A tyrosine on a helix, with glutamates and aspartates for neighbors, is the landmark of this site on UPF0346 protein FD40_GL000604, from Bacilli. The binder is a nanobody, which meets the largely helical site with its three variable loops, CDR1, CDR2 and CDR3.

Target sequence, possibly one domain of the protein: MRQSFYQYLMTLRNPDSHTMIAEFANNAFNDQYFPKQMQDYEELSNYLELNGSYLPNMDVFDEAYRMYLDKMN

Starting nanobody: QVQLQESGGGLVMTGGSLRLSCAVSGRTDSIRILAWFRQAPGKEREFVSGMNLIVDITYSADSVKDRFTISRDKTKNTVYLQMNSLKPEDTAVYYCAAQLRGGSGGLRSPAGYDYWGQGTQVTVSS

Predicted starting complex, target first:
Amino acid sequence: MRQSFYQYLMTLRNPDSHTMIAEFANNAFNDQYFPKQMQDYEELSNYLELNGSYLPNMDVFDEAYRMYLDKMN
Amino acid sequence: QVQLQESGGGLVMTGGSLRLSCAVSGRTDSIRILAWFRQAPGKEREFVSGMNLIVDITYSADSVKDRFTISRDKTKNTVYLQMNSLKPEDTAVYYCAAQLRGGSGGLRSPAGYDYWGQGTQVTVSS
């Protein structure tokens, strides 16, 4: 069974946390166009490059995606 | 400050193979992506293959993904492009490029890359 990146990211939402990862998760939750079934790194990166103005930089996405890969291992 | 130096280009027949090397020096801990681009005469520089060093993921242009492989030797600070089943359409100057951490650059656009090598010529003959 393949958990999507979005599904994993939503487990990182924490209303009491102001970390960059938690902020990313909260903003992605509010992004109605987020590709919720997407798992592919390149496709997610392309979406966020074009539509992820809520990210301070792409390092935050990379960190979250690395955590996702480690979880799926 | 990052320095990139390509090598390994040359003349090869259609169907042949080459391995390009890119020696990376300087602040290598600041690099997010190491990638190869190419530029044929009269054409724009186009993405070939890249490696995101943070997530350890490689990715390639559709036109080369079954034939070209990017790899890295951390002990030598060297990135390679293994090119198999070469075609005349692969003839170009090949560039190594580095994208720094902390930016918002994309994976495939030349504009997202901060440092460039001088290039190495690859010529594939019929």

Nothing here has been assayed; all structures and effects on binding are computed predictions. Residues are numbered sequentially along each chain, not by an antibody scheme.

The landmark, target Tyr41, initially touches residues from all three loops. Each step makes two swaps in the best design so far and is judged against it. Swaps carry forward only when the prediction improves.

## Step 1: Positions 55 and 107

The swaps are valine 55 to tyrosine in CDR2 and leucine 107 to phenylalanine in CDR3. The valine rests against target Tyr41, Asp62 and Arg66, the leucine against target Tyr41, Glu42 and Ser45. So edited, the nanobody is predicted to bind less strongly. The new tyrosine loses target Tyr41, while the phenylalanine keeps only that partner, suggesting that the rings fit poorly.

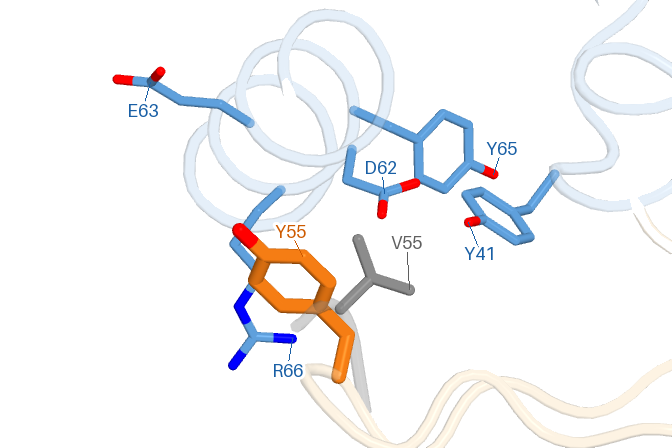
Valine 55 to tyrosine near target Tyr41, Asp62 and Arg66, with the old side chain gray, the new one orange and target residues blue. Throughout, dashed lines are the polar contacts of just the one model drawn; the description keeps to bonds found in a majority of the models.

## Step 2: Positions 32 and 103

This step changes arginine 32 to tyrosine in CDR1 and glycine 103 to arginine in CDR3. The original arginine hydrogen-bonds to target Tyr41, lies against Met58 and forms a salt bridge with Asp62; the glycine pairs backbone to backbone with Met58. In simulations, the variant is predicted to bind far less favorably. No reliable pose emerges, so the loss of those contacts is only a plausible cause.

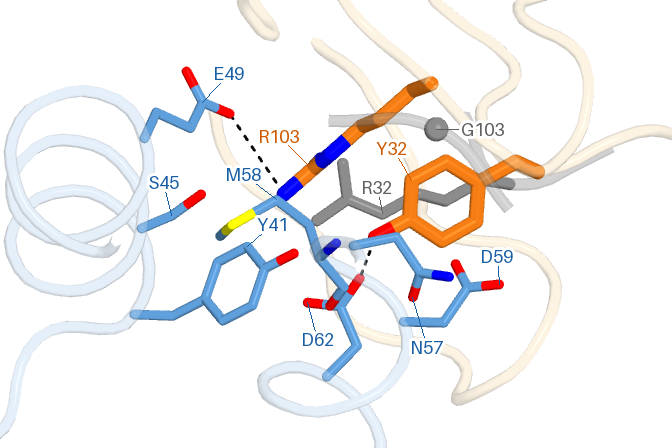
Arginine 32 to tyrosine and glycine 103 to arginine, near target Tyr41, Met58 and Asp62.

## Step 3: Positions 101 and 102

In CDR3, arginine 101 to isoleucine accompanies glycine 102 to threonine. Both original residues hold target Asp59, by a salt bridge and a backbone hydrogen bond respectively. Predicted affinity goes down. Both links vanish, and the isoleucine meets target Asn57 and takes over binder Gly103's bond to target Met58. The rearranged contacts apparently cannot make up for releasing Asp59.

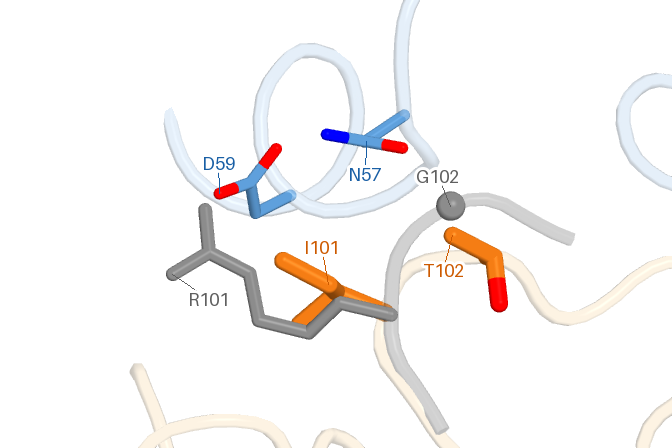
Arginine 101 to isoleucine and glycine 102 to threonine near target Asn57 and Asp59, with the old binder laid onto the new pose.

## Step 4: Positions 107 and 108

Next come leucine 107 to arginine and arginine 108 to tyrosine. The leucine touches target Tyr41, Glu42 and Ser45, and the outgoing arginine pairs with Glu42. Computed affinity turns out about the same. Binder Arg107 forms salt bridges with target Glu42 and Glu49 and hydrogen bonds with Ser45 and Asn46. Losses may cancel this gain: the tyrosine offers Glu42 only a hydrogen bond, and binder Arg32 loses its bond to target Tyr41.

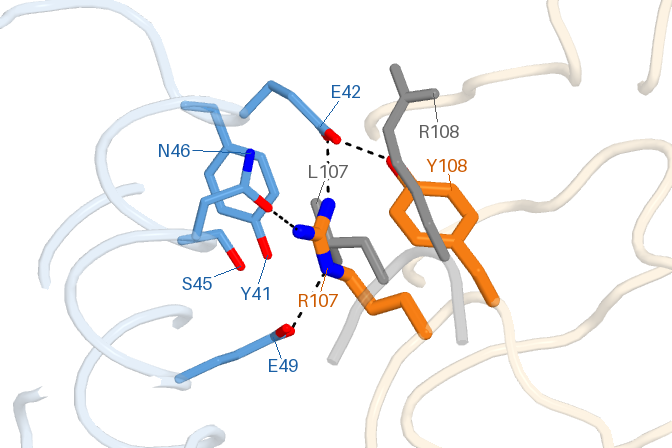
Leucine 107 to arginine and arginine 108 to tyrosine, near target Glu42, Ser45, Asn46 and Glu49.

## Step 5: Positions 52 and 108

Asparagine 52 to aspartate, in CDR2, is paired with arginine 108 to serine. The asparagine hydrogen-bonds to target Tyr41 and Asp62, and the arginine bridges to Glu42. The model expects binding to fall sharply and cannot place the nanobody with confidence. Adding a negative charge while removing a positive one probably clashes with this acidic surface.

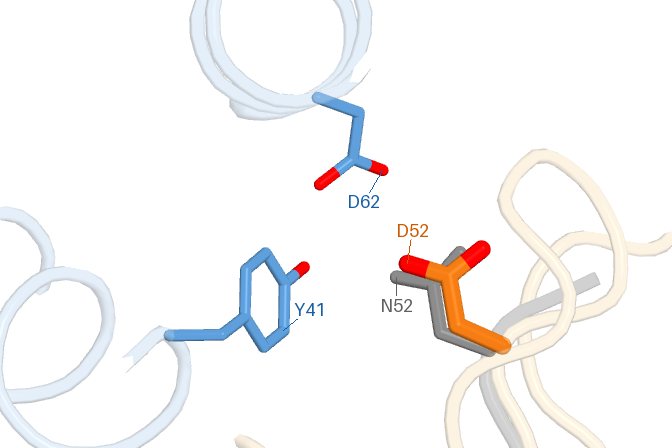
Asparagine 52 to aspartate near target Tyr41 and Asp62, with the variant laid onto the earlier pose.

## Step 6: Positions 52 and 106

The swaps are asparagine 52 to histidine and, in CDR3, glycine 106 to glutamate. The asparagine bonds to target Tyr41 and Asp62; the glycine only grazes Glu49. With these swaps, the nanobody is expected to bind about as strongly. Histidine preserves the hydrogen bonds and leans on Tyr41, while the glutamate stays peripheral. The added packing may offset losses elsewhere, including binder Arg101's salt bridge.

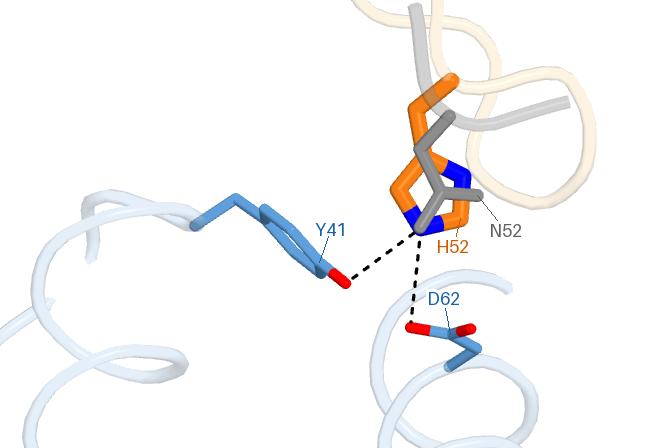
Asparagine 52 to histidine beside target Tyr41 and Asp62.

## Step 7: Positions 54 and 107

Isoleucine 54 to serine, in CDR2, and leucine 107 to alanine both shorten side chains. The isoleucine touches target Asp62, and the leucine Tyr41, Glu42 and Ser45. In the simulated complex, the variant is predicted to bind less favorably. Serine still reaches Asp62, but alanine exchanges the leucine's contacts for a backbone hydrogen bond to target Glu49. Less surface is probably buried.

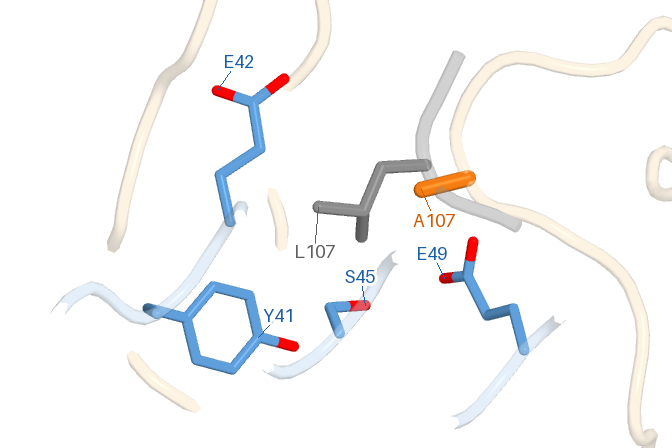
Leucine 107 to alanine near target Tyr41, Glu42, Ser45 and Glu49.

## Step 8: Positions 59 and 104

Tyrosine 59 to methionine in CDR2 joins serine 104 to lysine in CDR3. The tyrosine rests on target Glu42, while the serine skims Glu49 and the stretch from Pro56 to Met58. Predicted affinity stays roughly level. Lysine meets target Pro56 and hydrogen-bonds to the backbone of target Ser53 and Leu55, but methionine scarcely reaches Glu42. Gain and loss may balance.

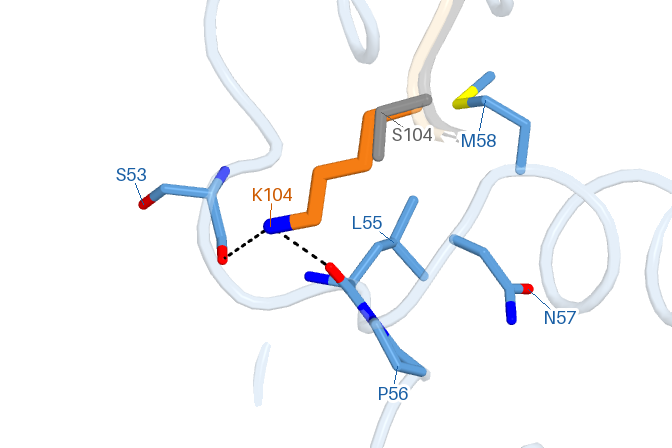
Serine 104 to lysine near target Ser53, Leu55 and Pro56.

## Step 9: Positions 52 and 107

This step changes asparagine 52 to isoleucine and leucine 107 to lysine. The asparagine bonds to target Tyr41 and Asp62; the leucine touches Tyr41, Glu42 and Ser45. Computed affinity comes out higher, making this the best design so far.

Isoleucine lies against target Tyr41. Lysine runs along target Glu42, hydrogen-bonds to Ser45 and Asn46, and forms a salt bridge with Glu49. Its hydrocarbon stem and charged tip seem well matched to this polar helix face, although either swap could supply the gain.

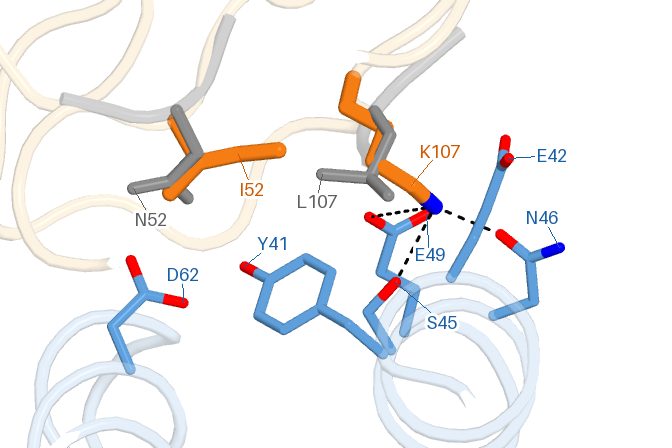
Asparagine 52 to isoleucine and leucine 107 to lysine, near target Tyr41, Glu42, Ser45, Asn46 and Glu49.

## Step 10: Positions 32 and 55

Arginine 32 to glutamine is tried with valine 55 to methionine. The arginine engages target Tyr41, Met58 and Asp62, and the valine now touches Tyr41, Tyr65 and Arg66. The model expects a steep fall in binding and gives no dependable structure. Neutral glutamine cannot form the salt bridge to Asp62, a likely cost, though the longer methionine may also interfere.

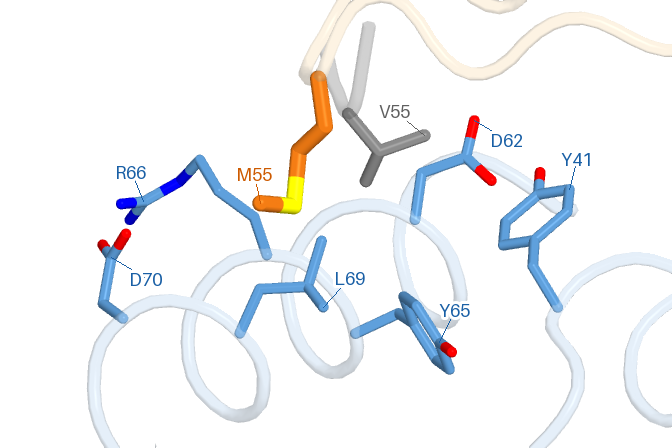
Valine 55 to methionine near target Tyr41, Tyr65 and Arg66, with the variant laid onto the earlier pose.

## Step 11: Positions 32 and 52

The swaps are arginine 32 to phenylalanine and isoleucine 52 to tyrosine. Both outgoing residues contact target Tyr41, and the arginine also holds Met58 and Asp62. Edited this way, the nanobody is predicted to bind far less strongly. Its placement is uncertain, but the positive charge is gone and two added rings could crowd Tyr41.

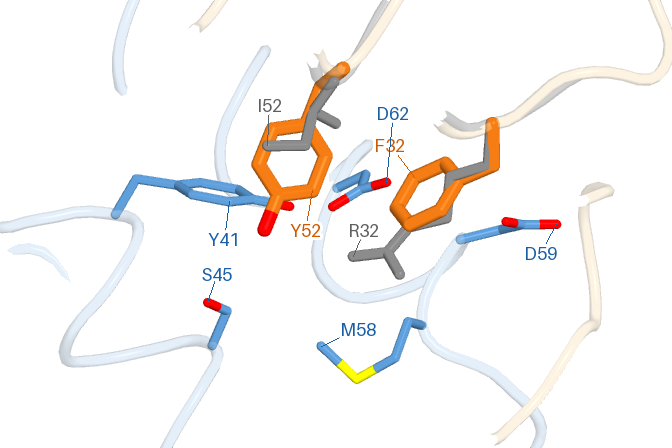
Arginine 32 to phenylalanine and isoleucine 52 to tyrosine near target Tyr41, Met58 and Asp62, with the variant laid onto the earlier pose.

## Step 12: Positions 59 and 102

Tyrosine 59 to aspartate accompanies glycine 102 to proline. The tyrosine touches target Glu42, and the glycine's backbone bonds to target Asp59. In simulations, predicted binding is far less favorable, with no trustworthy pose. Either swap could be responsible: aspartate may repel Glu42, while proline stiffens the loop and has no backbone hydrogen to donate.

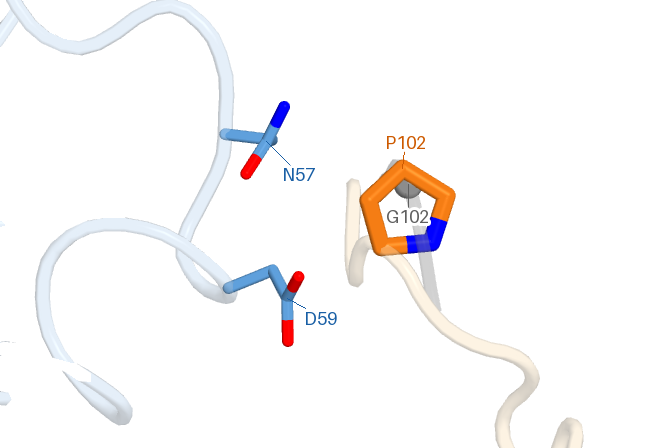
Glycine 102 to proline near target Asn57 and Asp59.

## Step 13: Positions 54 and 101

Next are isoleucine 54 to leucine and arginine 101 to tyrosine. The isoleucine lies against target Asp62, Glu63 and Arg66; the arginine pairs with Asp59. Predicted affinity drops. Leucine keeps the same partners. Tyrosine touches target Asp59 and hydrogen-bonds to Asp62, but the salt bridge disappears, as do the backbone bonds from binder Gly102 and Gly103. The cost therefore seems to lie in CDR3.

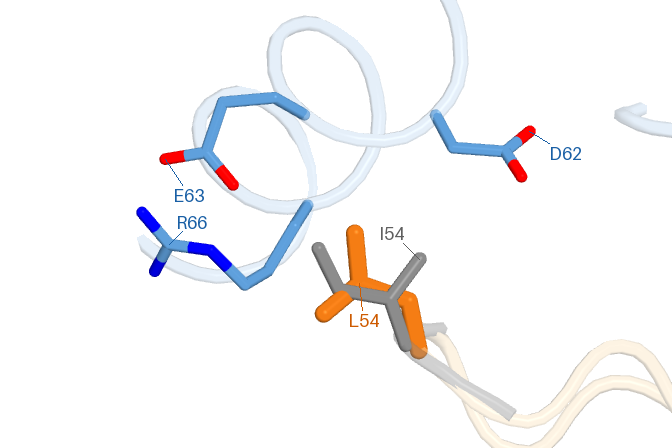
Isoleucine 54 to leucine near target Asp62, Glu63 and Arg66.

## Step 14: Positions 103 and 104

This step changes glycine 103 to tyrosine and serine 104 to threonine. The glycine bonds to the backbone of target Met58, and the serine brushes Pro56, Asn57 and Met58. Computed affinity turns out lower. Threonine settles against Asn57 and Met58, but the backbone bond is lost. That bond may need a close approach that glycine, lacking a side chain, permits.

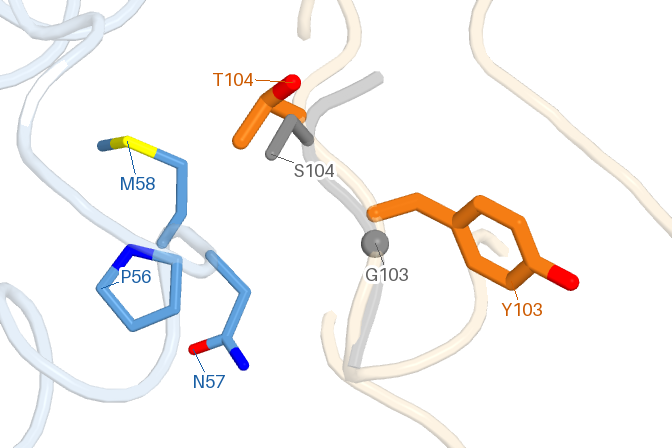
Glycine 103 to tyrosine and serine 104 to threonine, near target Pro56, Asn57 and Met58.

## Step 15: Positions 52 and 57

In CDR2, isoleucine 52 to glutamate joins isoleucine 57 to leucine. Both isoleucines touch target Tyr41, and the second also meets Tyr65. The model expects binding to fall greatly and settles on no clear pose. As in step 5, an acid at binder position 52 may repel target Asp62, though neither step tests it alone.

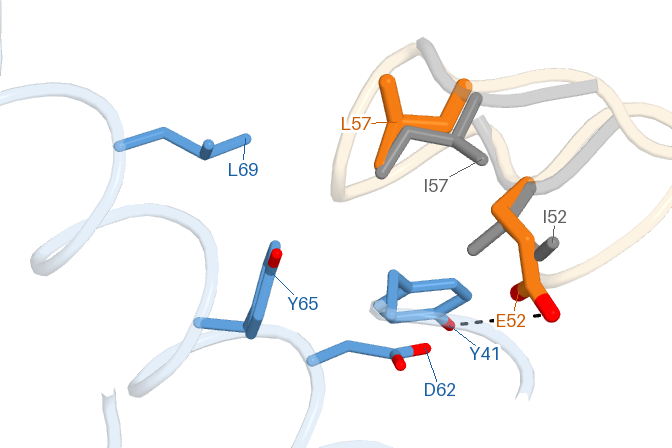
Isoleucine 52 to glutamate and isoleucine 57 to leucine near target Tyr41, Asp62 and Tyr65, with the variant laid onto the earlier pose.

## Step 16: Positions 54 and 107

The swaps are isoleucine 54 to glutamate and lysine 107 to tyrosine. The isoleucine touches target Asp62, Glu63 and Arg66; the lysine spans Glu42, Ser45, Asn46 and Glu49. So changed, the nanobody is expected to bind less strongly. Glutamate gains a salt bridge to Arg66, but tyrosine manages only a hydrogen bond to Glu42. Losing the lysine's network probably outweighs the new pairing.

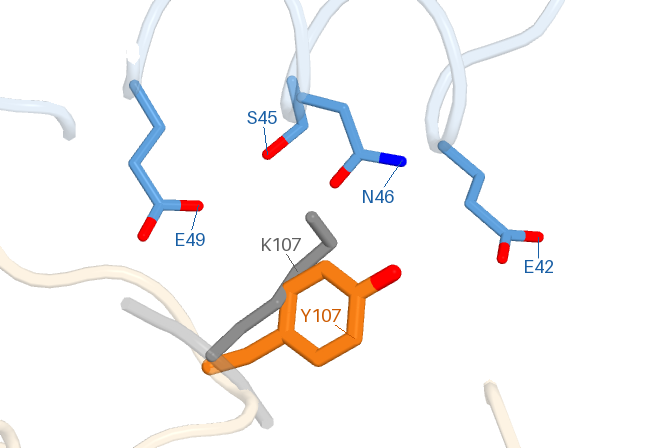
Lysine 107 to tyrosine near target Glu42, Ser45, Asn46 and Glu49.

## Step 17: Positions 106 and 112

In CDR3, glycine 106 to lysine accompanies glycine 112 to alanine. The first glycine grazes target Glu49, and the second has no lasting target contact. In simulations, the variant is predicted to bind more favorably, and both swaps are kept.

Neither new side chain engages the target firmly, so the contacts explain little. Binder Lys107 gains a backbone hydrogen bond to target Glu49, while binder Tyr59 leaves target Glu42. Extra positive charge or a less flexible loop might help.

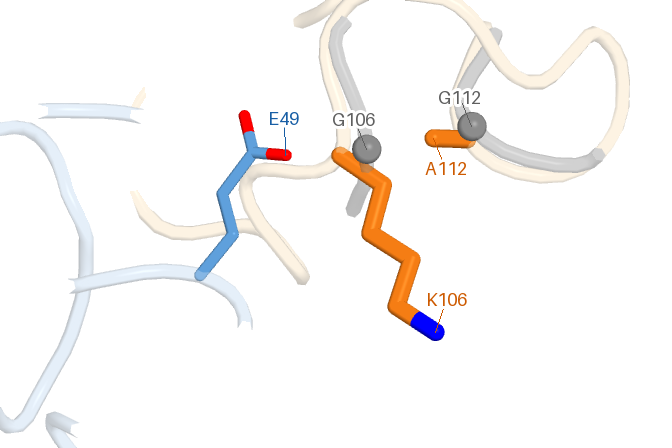
Glycine 106 to lysine and glycine 112 to alanine, shown with target Glu49.

## Step 18: Positions 52 and 107

Isoleucine 52 to asparagine and lysine 107 to leucine restore two starting residues. The isoleucine touches target Tyr41, and the lysine Glu42, Ser45, Asn46 and Glu49. Predicted affinity is sharply down. Asparagine regains its bonds to target Tyr41 and Asp62. Leucine retains packing and the backbone bond to Glu49 but loses the lysine's salt bridge and side-chain hydrogen bonds. The regained bonds appear to be poor compensation, in agreement with step 9.

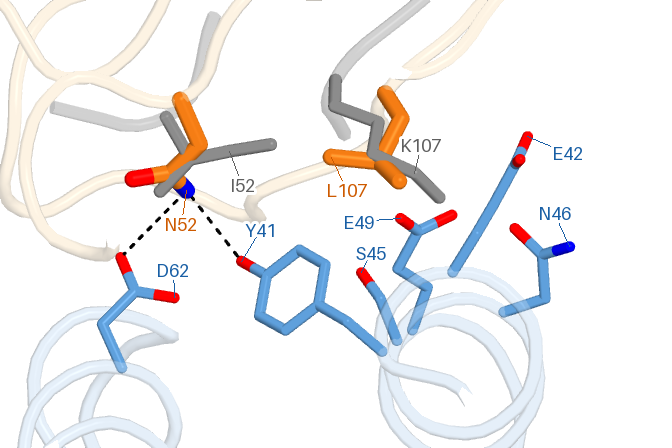
Isoleucine 52 to asparagine and lysine 107 to leucine, near target Tyr41, Glu42, Glu49 and Asp62.

## Step 19: Positions 54 and 109

Isoleucine 54 to leucine is now paired with serine 109 to aspartate in CDR3. Here the isoleucine touches target Asp62 and Arg66, while the serine has no regular partner on the target. Computed affinity turns out higher, and both swaps are kept.

Leucine adds contact with target Glu63, perhaps fitting more snugly; the aspartate stays off the target, though an indirect effect is possible. The same leucine appears in step 13, which suggests that replacing binder Arg101 causes the loss there.

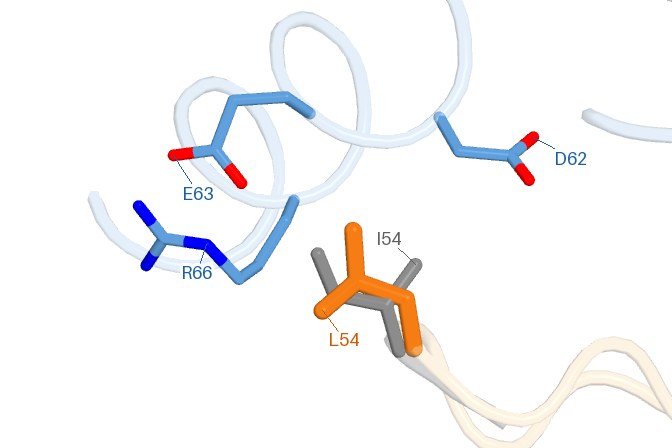
Isoleucine 54 to leucine beside target Asp62, Glu63 and Arg66.

## The resulting design

The best design overall combines the swaps of steps 9, 17 and 19, giving the nanobody Ile52, Leu54, Lys106, Lys107, Asp109 and Ala112. It is predicted to bind far better than the starting design, and its interface is modelled with confidence.

Final nanobody: QVQLQESGGGLVMTGGSLRLSCAVSGRTDSIRILAWFRQAPGKEREFVSGMILLVDITYSADSVKDRFTISRDKTKNTVYLQMNSLKPEDTAVYYCAAQLRGGSGKKRDPAAYDYWGQGTQVTVSS

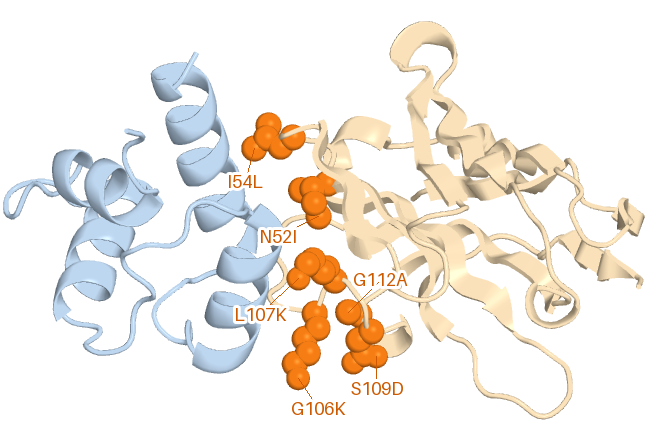
The whole final complex, with the target pale blue, the binder pale orange and side chains that differ from the start as orange spheres.

The predictions favor a binder that meets this target's acids with long, positive side chains. Binder Arg32 pairs with target Asp62, and binder Arg101, Lys107 and Arg108 with target Asp59, Glu49 and Glu42 respectively. In CDR2 they favor branched aliphatic residues: binder Ile52, Val55 and Ile57 gather around target Tyr41, the latter two reaching Tyr65, while binder Leu54 covers target Asp62, Glu63 and Arg66. Glycines at binder positions 102 and 103 bring the backbone within bonding reach of target Asp59 and Met58.

Because the swaps come in pairs, advice on any single position is an inference. With that caution, the predictions favor keeping binder Arg32, Arg101 and those two glycines, avoiding acids at position 52, and giving position 107 a lysine rather than an aromatic ring or a short nonpolar side chain.